Student: The target is serine O-acetyltransferase from Bacteroides: MCSYRGGGVNIHHGWGTIVLAERIGENFSVYQNVTVGYGKDGKPSIGNHVSIYSGAVVFGGITIGDHVRIAANTVVRTDIPPHSLVYGNPAVIVH
The starting antibody Fv, numbered sequentially along each chain, is: VH: QVQLVQSGAEVKKPGSSVKVSCKASGYSFTKSLMHWVRQAPGQGLEWMGWIYPGEDRKQYNEKFKGRVTITADKSTSTAYMELSSLRSEDTAVYYCARQDLERLYWGQGTTVTVSS VL: DIQMTQSPSSLSASVGDRVTITCKASQNIDDFLAWYQQKPGKAPKSLISSASNLESGVPSRFSGSGSGTDFTLTISSLQPEDFATYFCQQFLTSLPTFGQGTKVEIK

Structure prediction before any mutation:
């Protein structure tokens, strides 16, 4: 089960996934148990070719750049530059 | 170009500690994960932990039960792995490995031999 | 933890043979799979990233395929310098895990 706003979404095994984003770019992929949602400063804007893997949480009025992969069980609360792999809580950006 | 140069081989007695260094160059040391991986003779690769030097963040393999300490010195772009309470089964080649997105780039390895 | 299981553990082959090594993940890892070659006394060397992307300088006889849980490394025509041990590794999580390795020996 999921909800979203924006264009171009691929949902892989969408059990427990909720996507409430300001914008979503093309070729967005999301897996199960993912939460993309509101924070104090709004909701995320997601670029093109972004993938969010199982159990990840992305929230707040942040920007996720193009070609970002958010690994499983990652918590993202800050802007992510393009072409990044992101792990952990708090998130570390592997560039 | 990326280079990871490790400290030299060590021979240690059981119960002692070893600290292996890994000097990095050719990339942004503070914006990448540095992994430590070991390989016992004739065995596969065993992940020990990583450090993200920019934020001094770390994650360890539970199998080492608090015996491993990973640190980094940003001013020298050098990572360290210290393994305490050494046992004969800790005899292995110890590698540092920088993660560049989807792949690891490996240091030359440091042989640690634990014998009485 | 995501377990990686390689098959076979070892194989004997002749120069010119087609060699196939498989790697199976205990859960879906999409294309978060790397292959490494390791020669005796040397550090592992990257061959393939993201399941199928050949690393720079790696001969075209090497190829990788698969996604999800089942992955294959293929050497289309084995050369003398290819006798080595090959490892797969998942990087979907920050806790990387490796297959146990496949030793490719001269027949």
């Amino acid at each position: 089960m999921c909800s979203y706003r924006g264009g171009g979404v691929n949902i892989h095994h969408g059990w427990g996934t909720i996507v409430l984003a300001e914008r979503i770019g093309e070729n967005f992929s999301v897996y199960q148990n993912v939460t993309v949602g509101y924070g104090k400063d709004g909701k995320p804007s997601i670029g093109n070719h972004v993938s969010i893997y199982s159990g990840a949480v992305v929230f707040g009025g942040i920007t996720i750049g193009d070609h970002v992969r958010i690994a499983a069980n990652t918590v993202v609360r800050t802007d992510i530059p393009p072409h990044s792999l992101v792990y952990g809580n708090p998130a570390v950006i592997v560039h | 170009q990326v280079q990871l140069v490790q400290s030299g081989a060590e021979v240690k007695k059981p119960g002692s500690s070893v600290k292996v260094s890994c000097k990095a160059s050719g990339y942004s040391f503070t914006k990448s994960l540095m992994h430590w991986v070991r390989q016992a003779p004739g065995q596969g690769l065993e992940w020990m932990g990583w450090i993200y030097p920019g934020e001094d963040r770390k994650q360890y393999n539970e199998k080492f039960k608090g015996r491993v300490t990973i640190t980094a010195d940003k001013s020298t772009s050098t990572a360290y792995m210290e393994l305490s309470s050494l046992r004969s089964e800790d005899t292995a080649v110890y590698y540092c490995a920088r993660q560049d997105l989807e792949r690891l780039y490996w240091g030359q390895g440091t042989t640690v031999t634990v014998s009485s | 933890d995501i377990q990686m299981t390689q098959s076979p553990s070892s194989l004997s082959a002749s120069v010119g043979d087609r060699v196939t090594i498989t790697c199976k993940a205990s859960q879906n890892i999409d294309d978060f799979l790397a292959w490494y070659q390791q020669k005796p006394g040397k550090a592992p060397k990257s061959l393939i990233s993201s399941a199928s992307n050949l690393e720079s300088g790696v001969p075209s006889r090497f190829s990788g395929s698969g996604s999800g849980t089942d992955f294959t490394l293929t050497i289309s025509s084995l050369q003398p310098e290819d006798f080595a041990t090959y490892f797969c590794q998942q990087f979907l999580t920050s806790l990387p895990t490796f297959g146990q390795g496949t030793k490719v020996e001269i027949k």

Tutor: Every structure and binding effect here is a computer prediction, not a measurement.

Student: What does light-chain L92F do in the first step?

Tutor: It is computed to be favorable and becomes the parent, the design that later mutations build on. In CDR-L3, leucine and phenylalanine both rest against target A72, and the broader ring may cover that small residue better. Elsewhere, heavy-chain L33 trades target Y87 for V92, and heavy-chain R57 loses some packing.

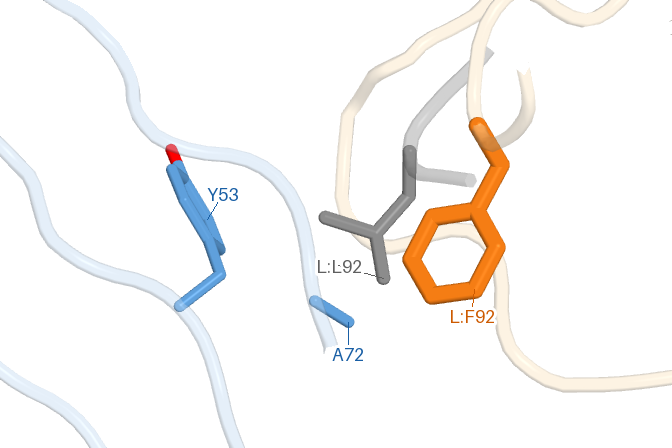
Light-chain L92F with target Y53 and A72, with the old side chain gray, the new one orange and target residues blue. In every panel, a dashed line is a polar contact in that particular model; some don't hold up in repeat predictions, and the text doesn't count them.

Student: What about heavy-chain L101G with light-chain T93S?

Tutor: The pair is computed to be strongly unfavorable, so the parent stays. Heavy-chain L101 in CDR-H3 lies against target S84 and L85, while light-chain T93 only grazes target Y87. The variant cannot be placed reliably on the target, but losing the leucine side chain seems the likelier cause.

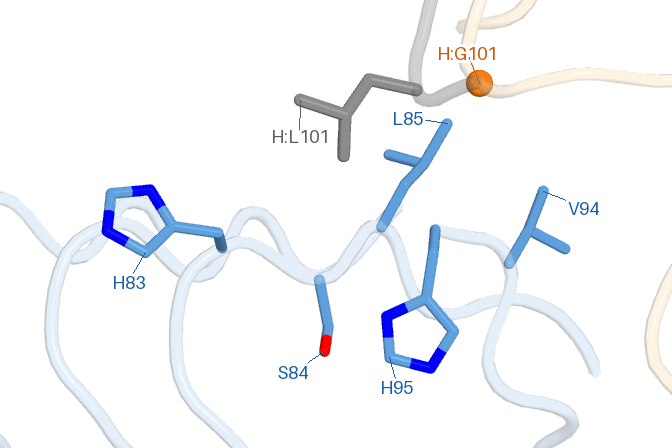
Heavy-chain L101G with target H83, S84, L85, V94 and H95.

Student: And heavy-chain S32G/L33F, in CDR-H1?

Tutor: This too is computed to be strongly unfavorable. In the parent, heavy-chain S32 hydrogen-bonds to the backbone of target H95, and heavy-chain L33 meets target V92 and V94. No dependable binding arrangement emerges for the variant. A ring might crowd those valines, though this step cannot separate the mutations.

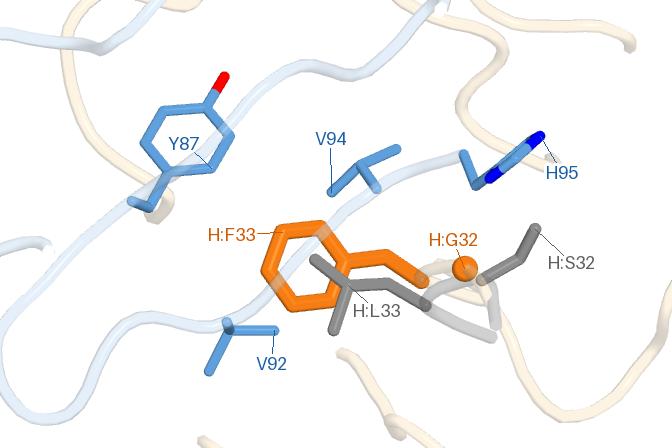
Heavy-chain S32G/L33F with target Y87, V92, V94 and H95.

Student: How does heavy-chain K31Y with light-chain D30N fare?

Tutor: It is computed to be favorable, and both mutations carry forward. The lysine lies against target H95 and shares a backbone hydrogen bond with it, whereas the tyrosine only brushes target I93, V94 and H95. Light-chain position 30 loses its charge but stays against target Y53, and heavy-chain R57 regains packing with target P90. These contacts do not clearly explain the gain.

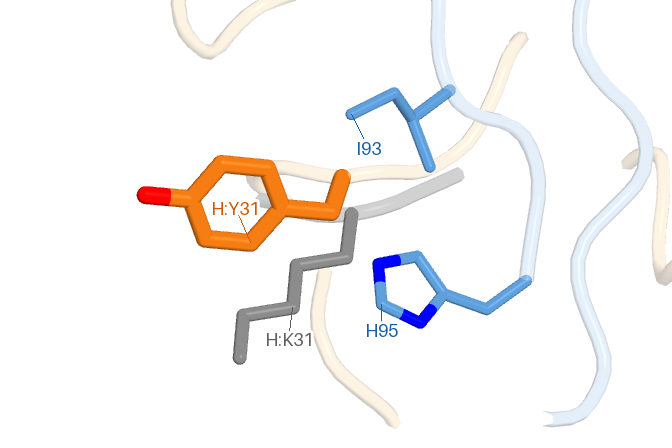
Heavy-chain K31Y with target I93 and H95.

Student: What happens with light-chain F91M/S94P?

Tutor: That CDR-L3 pair is computed to be unfavorable. Position 91 keeps its backbone hydrogen bond to target Y87, and proline touches that tyrosine as serine does. Heavy-chain Y31 gains a backbone bond to target H95, while heavy-chain R57 loses its packing against target P90. With so little changed, the cause is unclear.

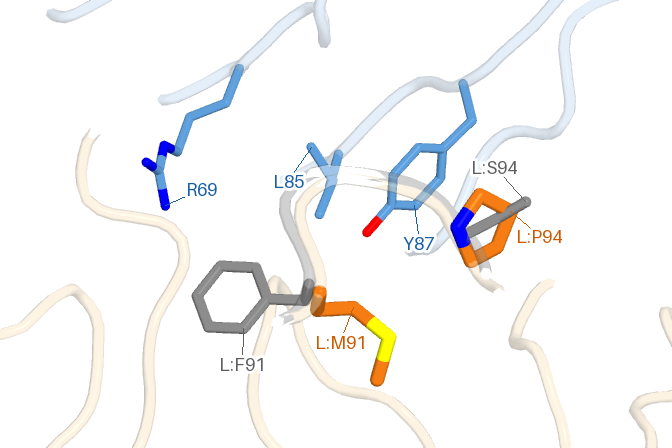
Light-chain F91M/S94P with target R69, L85 and Y87.

Student: Suppose light-chain S94P comes with heavy-chain Y52D?

Tutor: The combination is computed to be unfavorable. Heavy-chain Y52 in CDR-H2 covers target V92 and I93 and hydrogen-bonds to the I93 backbone, while aspartate makes no lasting contact. The proline reaches target G88 and V92 as well as Y87, but heavy-chain R57 lets go of target P90, and light-chain F91 loses its bond to target Y87. The losses probably outweigh the added packing.

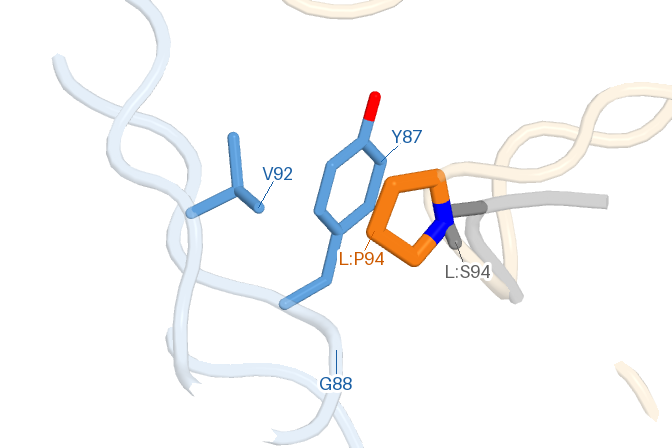
Light-chain S94P with target Y87, G88 and V92.

Student: And light-chain S94P with heavy-chain L101G?

Tutor: This step is computed to be strongly unfavorable. Glycine gives up leucine's contact with target S84 and only skims target L85 and V94. Proline adds target G88, and a few contacts form elsewhere, but light-chain F91 again loses its bond to target Y87. Both steps containing L101G fare very poorly, which suggests the leucine matters, though neither isolates it.

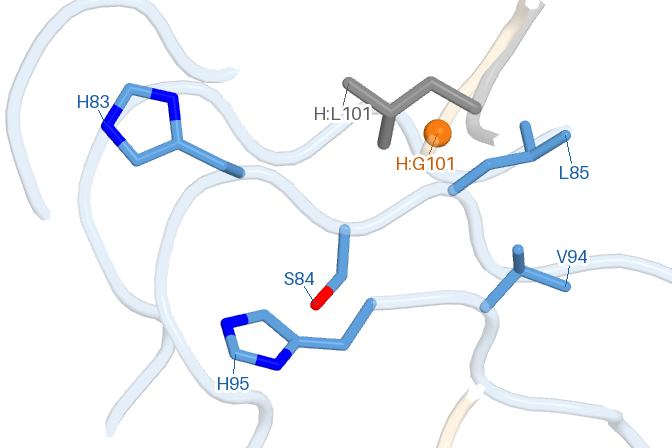
Heavy-chain L101G with target H83, S84, L85, V94 and H95.

Student: What comes of light-chain N30R/S50L?

Tutor: It is computed to be highly unfavorable. Light-chain N30 sits against target Y53, and S50 in CDR-L2 hydrogen-bonds to target R69. The variant's placement is uncertain, so I can only infer a reason: leucine cannot make that side-chain bond, and a new arginine may repel the target's.

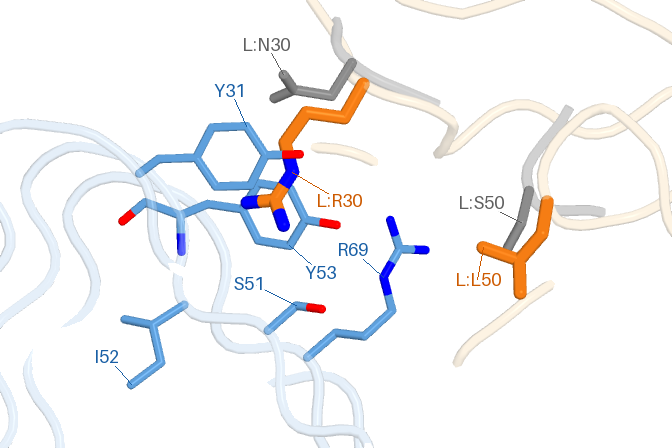
Light-chain N30R/S50L, overlaid on the parent's pose, with target Y31, S51, I52, Y53 and R69.

Student: What does heavy-chain D100F do?

Tutor: It is computed to be roughly neutral and is not kept. The CDR-H3 aspartate hardly reaches target H95, while phenylalanine settles against it. An added contact need not improve predicted binding, and this one may count for little because it involves the very end of the target chain.

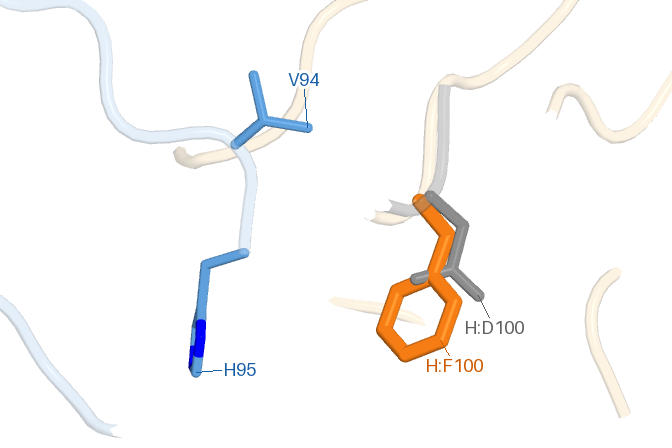
Heavy-chain D100F with target V94 and H95.

Student: How about heavy-chain E102T with light-chain S50Y?

Tutor: Together they are computed to be strongly unfavorable. In the parent, target R69 forms a salt bridge with heavy-chain E102 and a hydrogen bond with light-chain S50. Threonine makes no stable contact, tyrosine merely leans on the arginine, and light-chain F32 loses its own contact with it. Bulk appears to be a poor substitute for polar partners around this positive charge.

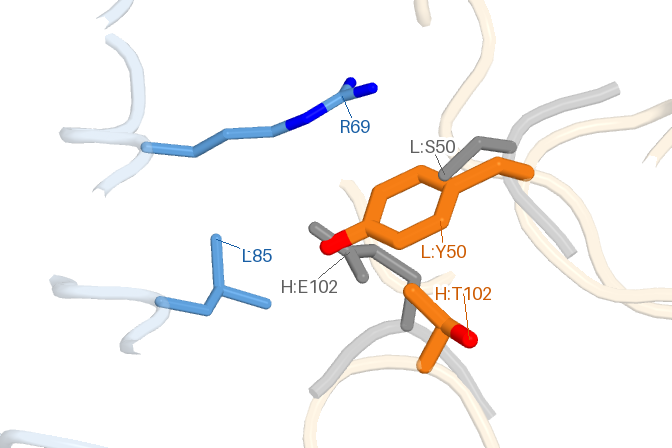
Heavy-chain E102T and light-chain S50Y with target R69 and L85.

Student: And heavy-chain R57P?

Tutor: That single mutation is computed to be strongly unfavorable. The CDR-H2 arginine lies along target P90 and hydrogen-bonds to the backbone of target P90 and A91. Proline just grazes target V92. It has neither the reach nor the hydrogen-bond donors to hold that loop, which probably explains the drop.

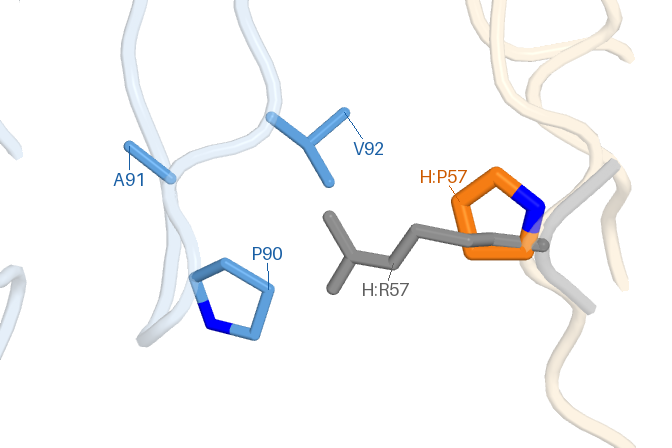
Heavy-chain R57P with target P90, A91 and V92.

Student: What about heavy-chain Y52L with light-chain T93S?

Tutor: The pair is computed to be highly unfavorable, and it yields no trustworthy complex. Leucine lacks both the ring that covers target V92 and I93 and a hydroxyl for the I93 backbone. Light-chain T93 has only a glancing contact with target Y87, but both steps containing T93S fare very poorly, so it may share the blame.

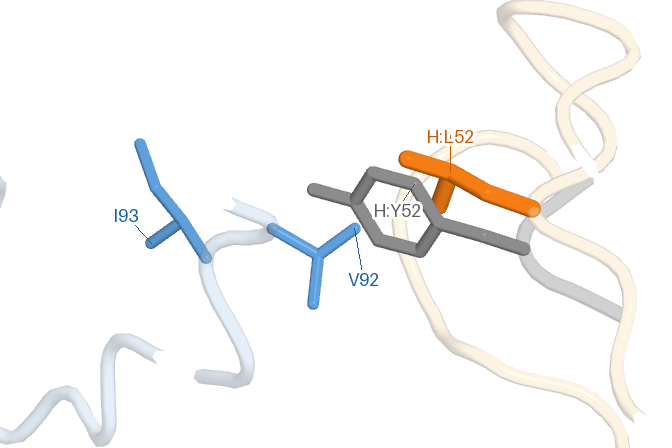
Heavy-chain Y52L with target V92 and I93.

Student: And heavy-chain Y52F alone?

Tutor: It is computed to be unfavorable. Phenylalanine preserves the packing against target V92 and I93 but loses the hydrogen bond to the I93 backbone. Since only the hydroxyl is removed, this is good evidence that the bond contributes to predicted binding.

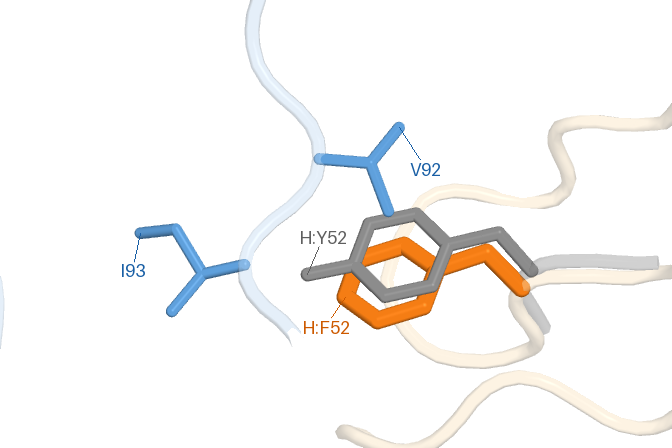
Heavy-chain Y52F with target V92 and I93.

Student: What happens with heavy-chain S32G and light-chain D31E?

Tutor: This step is computed to be favorable and gives a new parent. Heavy-chain position 32 exchanges a faint touch on target H95 for a backbone-to-backbone hydrogen bond with target I93, perhaps through glycine's flexibility. Glutamate, one carbon longer than aspartate, keeps the salt bridge to target R69 and adds packing and a hydrogen bond with target Y53. Either mutation could supply the gain. The result also casts suspicion on L33F in the earlier heavy-chain S32G/L33F pair, although the parent differs.

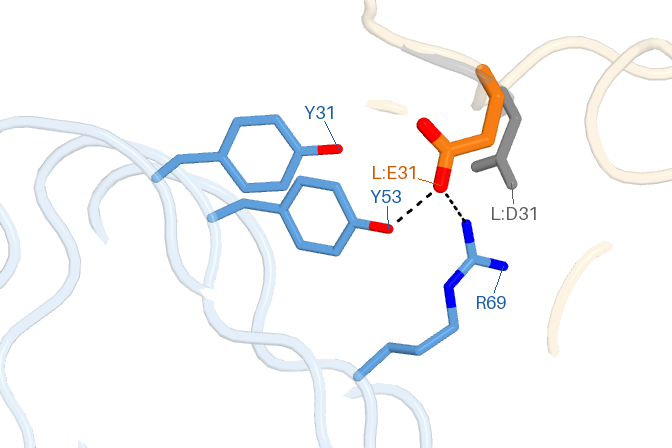
Light-chain D31E with target Y31, Y53 and R69.

Student: What does light-chain F32V do?

Tutor: It is computed to be strongly unfavorable. The CDR-L1 phenylalanine spans target Y53 and R69, and with valine no reliable complex is predicted. The short, branched side chain probably cannot fill the same space.

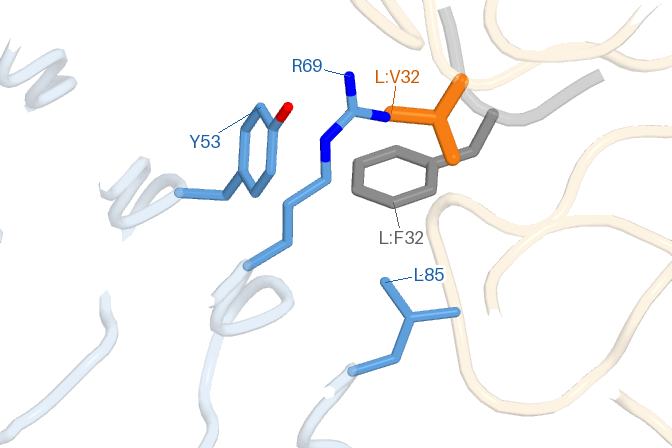
Light-chain F32V with target Y53, R69 and L85.

Student: Which design is best overall?

Tutor: It carries heavy-chain K31Y/S32G and light-chain D30N/D31E/L92F. It is computed to be far more favorable than the start, with a confidently predicted interface. Its sequence is: VH: QVQLVQSGAEVKKPGSSVKVSCKASGYSFTYGLMHWVRQAPGQGLEWMGWIYPGEDRKQYNEKFKGRVTITADKSTSTAYMELSSLRSEDTAVYYCARQDLERLYWGQGTTVTVSS VL: DIQMTQSPSSLSASVGDRVTITCKASQNINEFLAWYQQKPGKAPKSLISSASNLESGVPSRFSGSGSGTDFTLTISSLQPEDFATYFCQQFFTSLPTFGQGTKVEIK

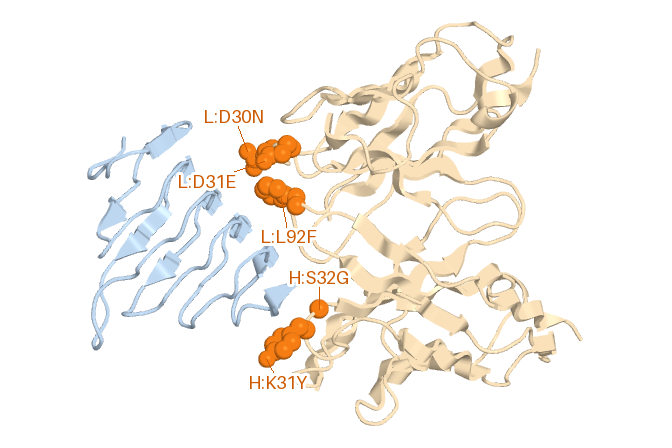
The whole final complex, with the target pale blue, the binder pale orange and side chains that differ from the start as orange spheres.

Student: What does this target want from a binder?

Tutor: Around target R69 and Y53, the predictions favor acidic side chains at heavy-chain 102 and light-chain 31, a small hydrogen-bonding serine at light-chain 50, and an aromatic ring at light-chain 32. Over target A72, they prefer phenylalanine to leucine at light-chain 92.

Along target P90 to V94, they favor hydrogen bonds to the backbone, from arginine at heavy-chain 57, tyrosine at 52 and possibly glycine at 32. Leucines at heavy-chain 33 and 101 supply packing, while heavy-chain Q99, light-chain S94 and the backbone of light-chain F91 hold target Y87.

The clearest things to avoid are shrinking light-chain F32 to valine, removing the hydroxyl of heavy-chain Y52, and putting proline at heavy-chain 57. With less certainty, since the mutations come in pairs, the predictions also disfavor bulk at light-chain 50, proline at light-chain 94, a ring at heavy-chain 33 and glycine at heavy-chain 101.